# A nanobody against a Corynebacterium glycosyltransferase

The starting design is a 113-residue nanobody that sits against a patch of helices and loops on its target, a glycosyltransferase family 2 protein from Corynebacterium. All structures and outcomes here are computer predictions, with no experimental check.

Target sequence, possibly a single domain: MALADADVLRKAVPKSHVVELGGDGTNLAAARNLAARTAIERGAETIIFLDADCVASGDLVTHYVRALAEHPGAVVAGPVTYMKEGELRTVRPDPHPARPNPAPGELVLADDYNLFWSLSFALTAETWRRIEREFGGFDTAYAGYGGEDTDFAWQLREHGFELYWVGGAHAFHQWHPVSSPPWEHLDDILANAATFHAKWGQWPMEGWLRAFEEAGAIALIDGTWQAKTLQQP

Starting nanobody: DVQLQASGGGSVQAGGSLRLSCVASQNISDFFSVGWYRQVPGSQRERVALIYRERISYAGSVEGRFTISRDNAKNSIYLQMNNLKPEDSAVYYCRAIKGREYWGQGTQVTVSS

Predicted complex (target, then binder):
Amino acid sequence: MALADADVLRKAVPKSHVVELGGDGTNLAAARNLAARTAIERGAETIIFLDADCVASGDLVTHYVRALAEHPGAVVAGPVTYMKEGELRTVRPDPHPARPNPAPGELVLADDYNLFWSLSFALTAETWRRIEREFGGFDTAYAGYGGEDTDFAWQLREHGFELYWVGGAHAFHQWHPVSSPPWEHLDDILANAATFHAKWGQWPMEGWLRAFEEAGAIALIDGTWQAKTLQQP
Amino acid sequence: DVQLQASGGGSVQAGGSLRLSCVASQNISDFFSVGWYRQVPGSQRERVALIYRERISYAGSVEGRFTISRDNAKNSIYLQMNNLKPEDSAVYYCRAIKGREYWGQGTQVTVSS
């Protein structure tokens, strides 16, 4: 989350206590851990993570608070709609179809933690303290871009933290000019994928890795994904 | 490959204690996670206790009664189970993770009322 985007969050969720994240592009895991600790030190009982390029819907906070009142030990995540180029504000929700999107006010227990994306989620301060105590929060071995949120979700599963999809807690991801796959992050993605694989024995970010492979930019050599310096899109 | 050998199960009356041991075939000091799971026939395995790097966690149903420990010099993981209850009866499996998941063969714990 970049400091410049704190004003967008304040306009979308007035009266919130916003903890600005530093270290954009260097260590998102460390930044998120610091933000949570800072919020708790300032007396927060509920922590809402919202990426700097996301805008909260008017009902997001209400739905998160209600979900956490029902399941105080859980992590809860609302639907995210990716805005198209030229859209000025939040539009009709049209979230990614792969994730369950229950009706407003309803909750669905997650069974596939790979669908957790750290764009928008919430938990109690007490739950964050348990997370920090049990596995340290986001694993700071993931430097740069990619994989830290997938690892966090797998740690939630391993330590028995429930994850719920929360109907009505919509967030809207603002459009940015980006490459697909994210070529500017290739080295980070490869390094973080290797870190994840060494830990779990499985590959994260498979869509991006496959796209890089199909473009001829990487190959699986001796059990690891490695860059091919002669191939560019 | 790592082989895990679990032992120490048996029968005990409620309120009793047992100590489970799991010996690894190689050094486990650099494993990300080591721990114990248990399974009642017809159910999925459930977490009992984990050591993730330097951090210890327990399932709520056993917290305060069970203690997990490790001895890296002996490549061993232990589970001290005190104040045992009939609902603790299960097959107990040790598990370790380092680039893949390794499971022991299990040891039966039976607690009678």

Residues are numbered sequentially along each chain, without an antibody numbering scheme.

In the nanobody's CDR2 loop, Tyr52 lies among the target's Phe135, Gln155 and Lys199. Arg53 forms a salt bridge with the target's Asp139, and Arg55 and Ser57 rest against its Glu134. Nanobody residues Arg47 and Leu50 meet the target's His159, while Tyr37 and Arg95 engage its Glu158. Phe32 in CDR1 leans on the target's Lys199, and Gly99 in CDR3 makes a backbone hydrogen bond with the target's Ala198.

Every mutation below is in the nanobody. Each variant is built from and compared with the reference, the best design so far, which is initially the starting design.

## 1. What do lysine and serine do in CDR2?

With arginine 53 to lysine and arginine 55 to serine, the variant ranks far lower. It has no reliable predicted placement on the target. In the reference, Arg53 pairs with the target's Asp139, while Arg55 hydrogen bonds to the Glu132 backbone and lies along Glu134, Phe135 and Gly136. Lysine keeps the charge but offers fewer hydrogen bonds, and serine is much shorter. Either could be responsible.

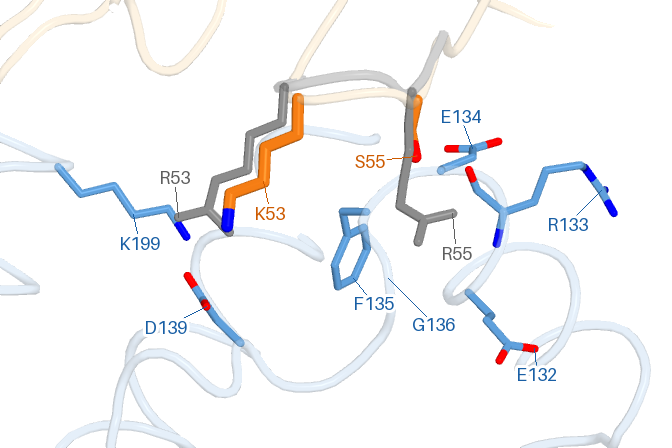
Arginine 53 to lysine and arginine 55 to serine, laid onto the reference pose near Glu132 to Gly136, Asp139 and Lys199, with old side chains gray, new ones orange and target residues blue. Dashes in these pictures mark polar contacts in a single prediction; the text follows the consensus of the predictions, so the two can differ.

## 2. How does an acid fare at position 32?

Changing phenylalanine 32 to aspartate ranks far lower. The CDR1 ring had rested against the target's Lys199, and the variant cannot be placed with confidence. An acid might seem a natural partner for lysine, but lysine also has a long hydrocarbon stem, which a ring probably covers better.

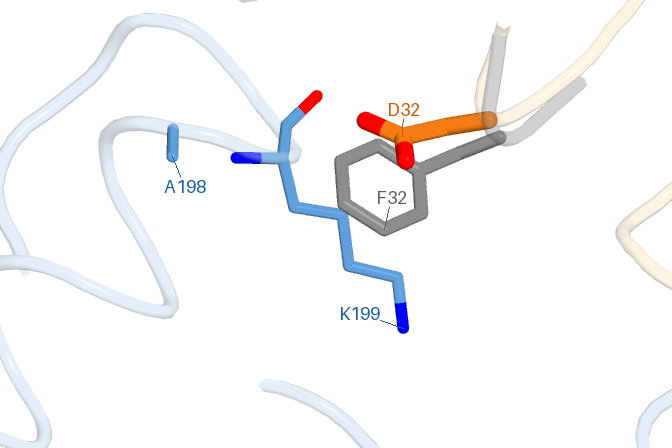
Phenylalanine 32 to aspartate, laid onto the reference pose beside the target's Ala198 and Lys199.

## 3. What do leucine and proline do in CDR3?

Isoleucine 97 to leucine, together with glutamate 101 to proline, ranks higher. Ile97 only grazed the target's Glu158, Lys199 and Trp200, whereas Leu97 settles against Trp200. Glu101 had no consistent partner, and Pro101 brushes the same tryptophan. Elsewhere, the nanobody's Arg55 gains contact with the target's Arg133, and its Tyr52 stops packing against Lys199.

Better nonpolar cover for Trp200 may explain the gain, as may removing an acid from the vicinity of Glu158, but neither mutation can be credited alone. Both carry forward in the new reference.

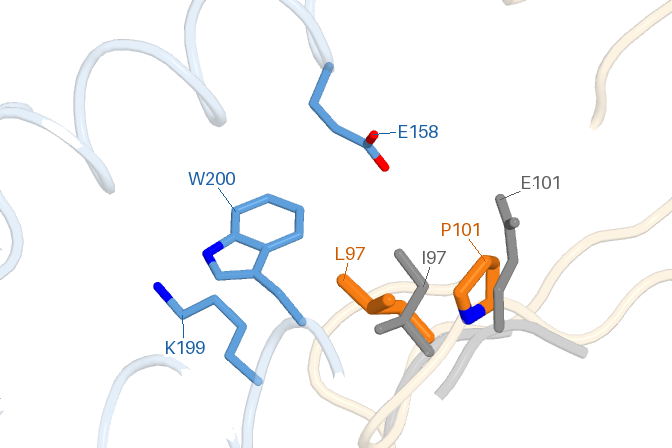
Isoleucine 97 to leucine and glutamate 101 to proline, with the target's Glu158, Lys199 and Trp200.

## 4. What happens with glycine at position 95?

The variant carrying arginine 95 to glycine ranks far lower. Arg95, at the base of CDR3, forms a salt bridge with the target's Glu158. Glycine has no side chain to offer that acid, and no dependable pose emerges, suggesting that the charge pair helps anchor the nanobody.

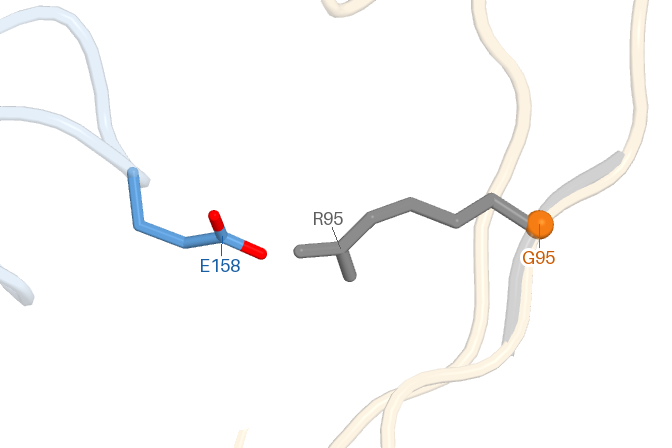
Arginine 95 to glycine, laid onto the reference pose next to the target's Glu158.

## 5. How do leucine at 32 and histidine at 95 fare together?

Combining phenylalanine 32 to leucine with arginine 95 to histidine ranks far lower. The nanobody adopts a different pose. Phe32 lay against the target's Ala198 and Lys199, but Leu32 meets Ala141 instead. His95 finds no lasting partner in place of the salt bridge to Glu158. This variant alone cannot show which mutation drives the move.

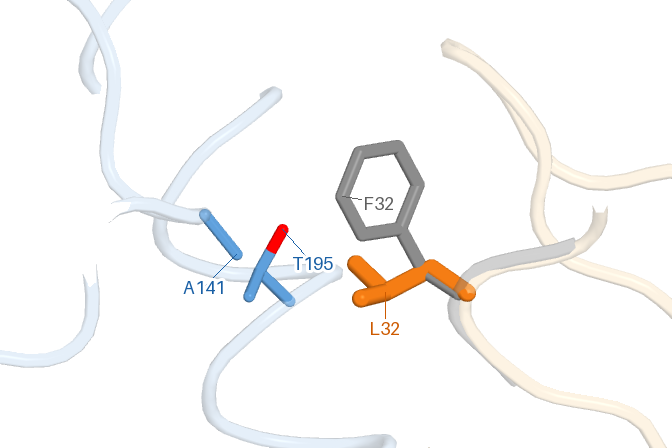
Phenylalanine 32 to leucine near the target's Ala141 and Thr195, with the old binder laid onto the new pose.

## 6. What does histidine at 95 do by itself?

On its own, arginine 95 to histidine also ranks far lower. The reference's salt bridge to the target's Glu158 gives way to an uncertain pose, so this mutation is enough for a large drop. Histidine is shorter than arginine and mostly uncharged at neutral pH. As with glycine, the likely problem is that no positive charge reaches the acid.

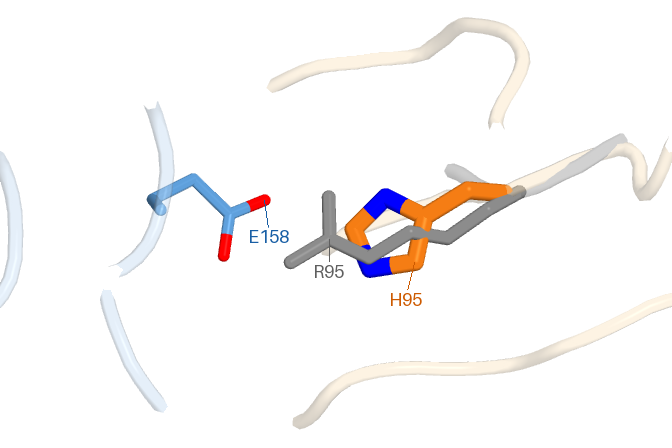
Arginine 95 to histidine beside the target's Glu158.

## 7. How does a polar side chain fare at position 97?

Mutating leucine 97 to asparagine ranks far lower. Leu97 lies against the target's Trp200, while the asparagine variant has no trustworthy placement. The two side chains are similar in size and shape, which suggests that leucine's nonpolar surface is what suits the tryptophan.

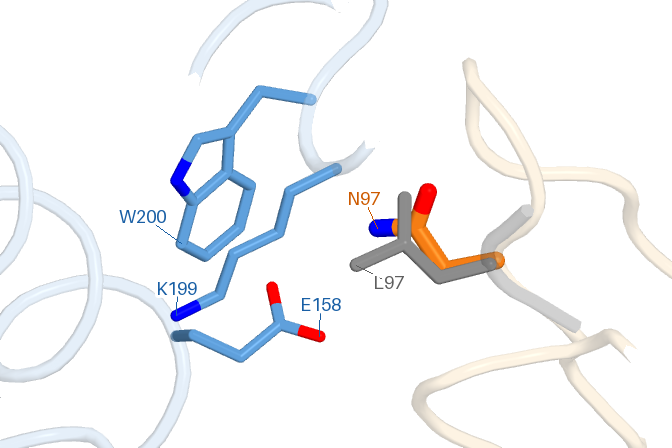
Leucine 97 to asparagine, with the target's Glu158, Lys199 and Trp200.

## 8. What does valine do at position 97?

Leucine 97 to valine ranks far lower as well. Leucine's contact with the target's Trp200 is again replaced by an unresolved pose, so being nonpolar is not enough. Valine is shorter and branches next to the backbone, as does the original isoleucine, which only grazed Trp200. Leucine probably carries its bulk far enough out to meet the ring.

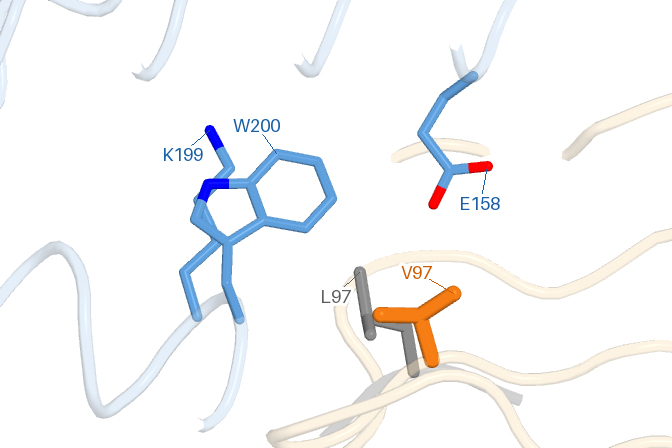
Leucine 97 to valine near the target's Glu158, Lys199 and Trp200.

## 9. How does aspartate at 32 fare with the revised CDR3?

Made in the current reference, phenylalanine 32 to aspartate again ranks far lower. This time there is a pose to inspect. Asp32 only skims the target's Ala198 and Lys199, where the ring had rested, and forms no salt bridge. The nanobody's Gly99 also loses a backbone hydrogen bond with Lys199, so the ring may help keep CDR3 seated.

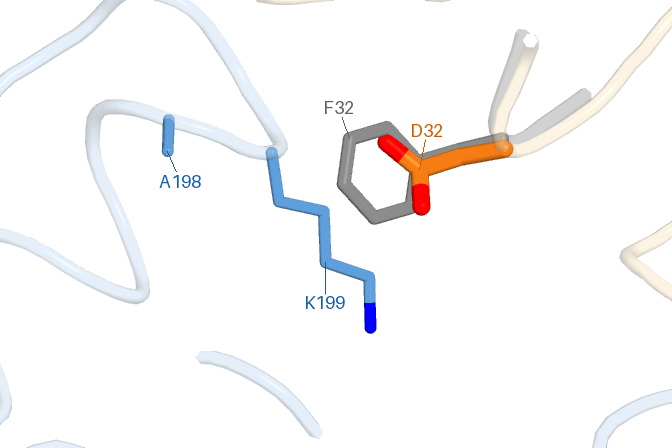
Phenylalanine 32 to aspartate, with the target's Ala198 and Lys199.

## 10. What does asparagine do at position 100?

The mutation arginine 100 to asparagine ranks higher. In CDR3, Arg100 made glancing contact with the target's Lys199, Trp200 and Gly201, and Asn100 remains just as lightly in touch with Trp200 and Gly201. These contacts do not explain the gain, though removing a positive charge near Lys199 may help. Asn100 joins the reference.

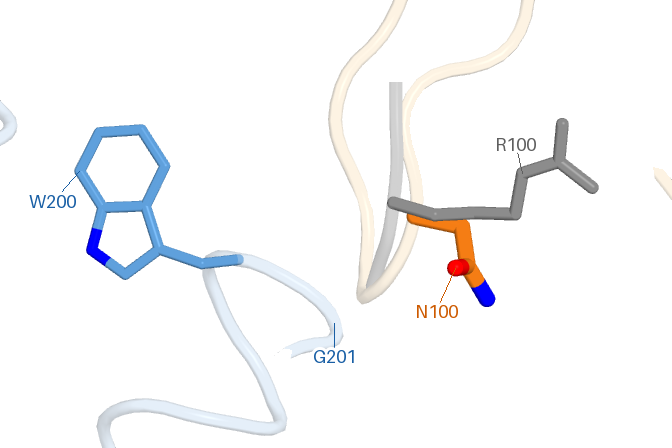
Arginine 100 to asparagine beside the target's Trp200 and Gly201.

## 11. How does an aromatic ring fare at position 101?

With proline 101 to phenylalanine, the design ranks far higher. Proline merely brushed the target's Trp200, whereas Phe101 lies against both Trp200 and Glu158. The broad ring plausibly covers surface that proline could not reach. The gain comes even though the nanobody loses a contact between its Leu50 and Glu158, and a backbone hydrogen bond between its Gly99 and the target's Gly201. This variant becomes the reference.

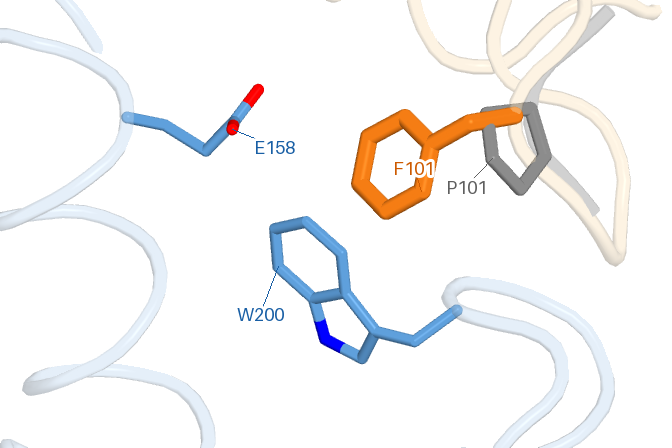
Proline 101 to phenylalanine, with the target's Glu158 and Trp200.

## 12. What do lysine at 55 and isoleucine at 97 do together?

Pairing arginine 55 to lysine with leucine 97 to isoleucine ranks far lower. Both are conservative swaps, yet the variant has no reliable pose. Lysine lacks the flat, hydrogen-bonding tip of Arg55, which binds the target's Glu132 backbone and lies along Glu134 to Gly136. Isoleucine branches earlier than Leu97, which now meets both Lys199 and Trp200. Their effects cannot be separated here.

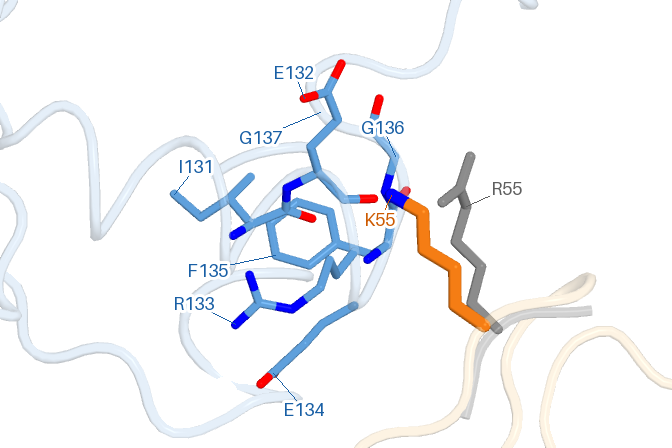
Arginine 55 to lysine, laid onto the reference pose along the target's Ile131 to Gly137.

## 13. What does leucine do at position 101?

A change of phenylalanine 101 to leucine ranks far lower. The ring lay against the target's Glu158 and Trp200, but Leu101 keeps no stable contact with the target. Together with the proline comparison, this suggests that the site favors a large, flat side chain over one that is simply nonpolar.

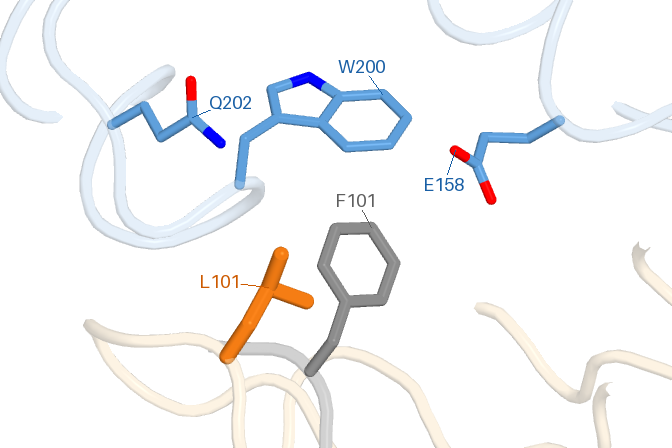
Phenylalanine 101 to leucine near the target's Glu158, Trp200 and Gln202.

## 14. How does isoleucine fare at position 32?

The variant with phenylalanine 32 to isoleucine ranks far lower. Ile32 still meets the target's Lys199 but gives up Ala198. The nanobody's Tyr52 gains packing against His159 and Lys199, while its Leu97 loses contact with Lys199 and its Gly99 loses the backbone hydrogen bond to that residue. A smaller side chain in CDR1 seems to loosen CDR3's hold.

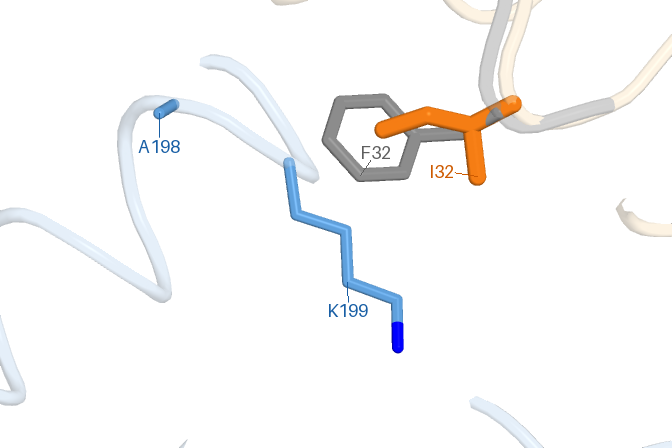
Phenylalanine 32 to isoleucine beside the target's Ala198 and Lys199.

## 15. What do glutamate and tyrosine do in CDR3?

Glycine 99 to glutamate, made alongside asparagine 100 to tyrosine, ranks far lower. No confident placement is found. In the reference, Gly99 hydrogen bonds backbone to backbone with the target's Ala198 and Lys199, while Asn100 lightly touches Lys199 to Gly201. Such a close approach may depend on glycine's small size and flexibility, although the bulky tyrosine could also be at fault.

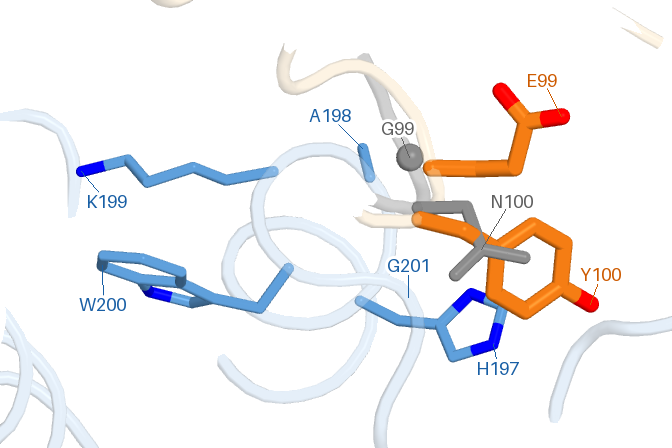
Glycine 99 to glutamate and asparagine 100 to tyrosine, laid onto the reference pose by the target's His197 to Gly201.

## 16. What does valine do at position 32?

Phenylalanine 32 to valine ranks far lower. Like isoleucine, valine keeps contact with the target's Lys199 and loses Ala198. In CDR3, Leu97 slips off Lys199 and Phe101 off the target's Glu158. This again suggests that the full ring at position 32 supports contacts beyond its own.

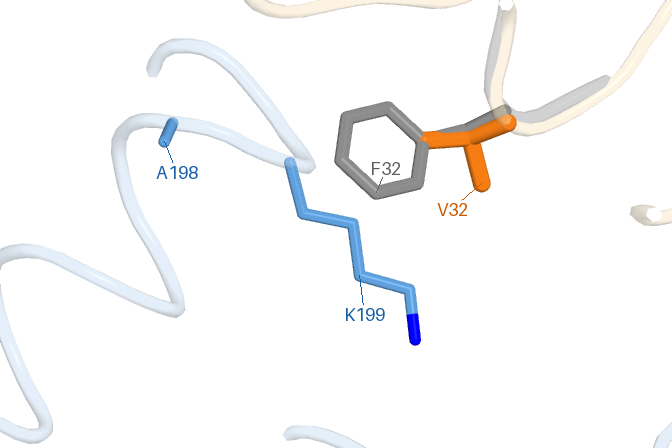
Phenylalanine 32 to valine, with the target's Ala198 and Lys199.

## 17. What do proline and phenylalanine do in CDR3?

With leucine 97 to proline and glycine 99 to phenylalanine, the variant ranks far lower. Its position on the target is uncertain. The mutations replace the leucine that meets the target's Lys199 and Trp200 and the glycine that bonds to the Ala198 and Lys199 backbone. Proline restricts the backbone and phenylalanine adds bulk, so either might distort the loop.

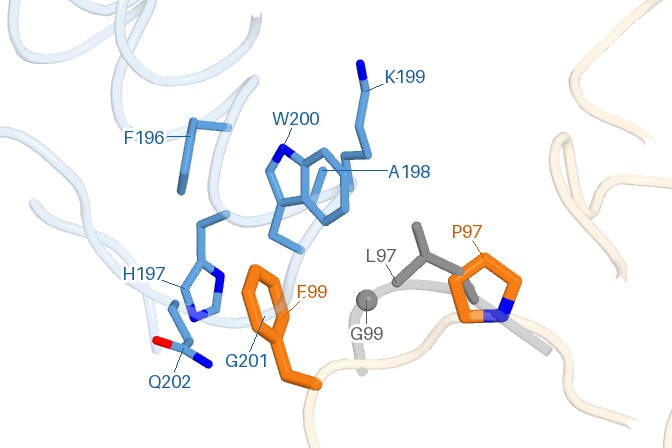
Leucine 97 to proline and glycine 99 to phenylalanine, laid onto the reference pose along the target's Phe196 to Gln202.

## What this target wants from a binder

The best design overall is variant 11, which ranks far higher than the start and has a confidently predicted interface. It carries isoleucine 97 to leucine, arginine 100 to asparagine and glutamate 101 to phenylalanine, all in CDR3.

Final nanobody: DVQLQASGGGSVQAGGSLRLSCVASQNISDFFSVGWYRQVPGSQRERVALIYRERISYAGSVEGRFTISRDNAKNSIYLQMNNLKPEDSAVYYCRALKGNFYWGQGTQVTVSS

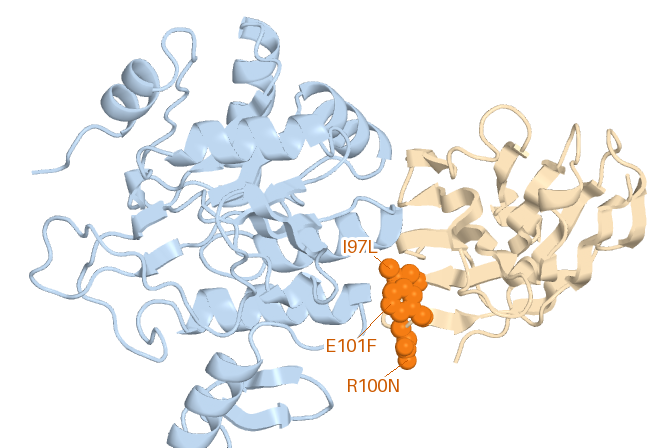
The whole final complex, with the target pale blue, the nanobody pale orange and side chains that differ from the start as orange spheres.

The predictions favor nonpolar cover for the target's Ala198, Lys199 and Trp200. On the nanobody, that means phenylalanine at 32, leucine at 97 and phenylalanine at 101, where the ring also meets the target's Glu158. They favor arginine at 95 to pair with that same acid, and asparagine over arginine at the lightly engaged position 100.

The best design also keeps Gly99 against the target's backbone, Arg53 paired with Asp139, and Arg55 along Glu132 to Gly136. These nanobody residues change only in double mutants, so their individual importance is less certain. Its Arg47, Leu50, Tyr52 and Ser57 complete the interface but are never varied.

The predictions disfavor smaller side chains at 32 and 101, short or polar ones at 97, and uncharged ones at 95. They also caution against placing an acid at 32 just because a target lysine is near, since covering that lysine and the neighboring alanine with a ring appears to count for more.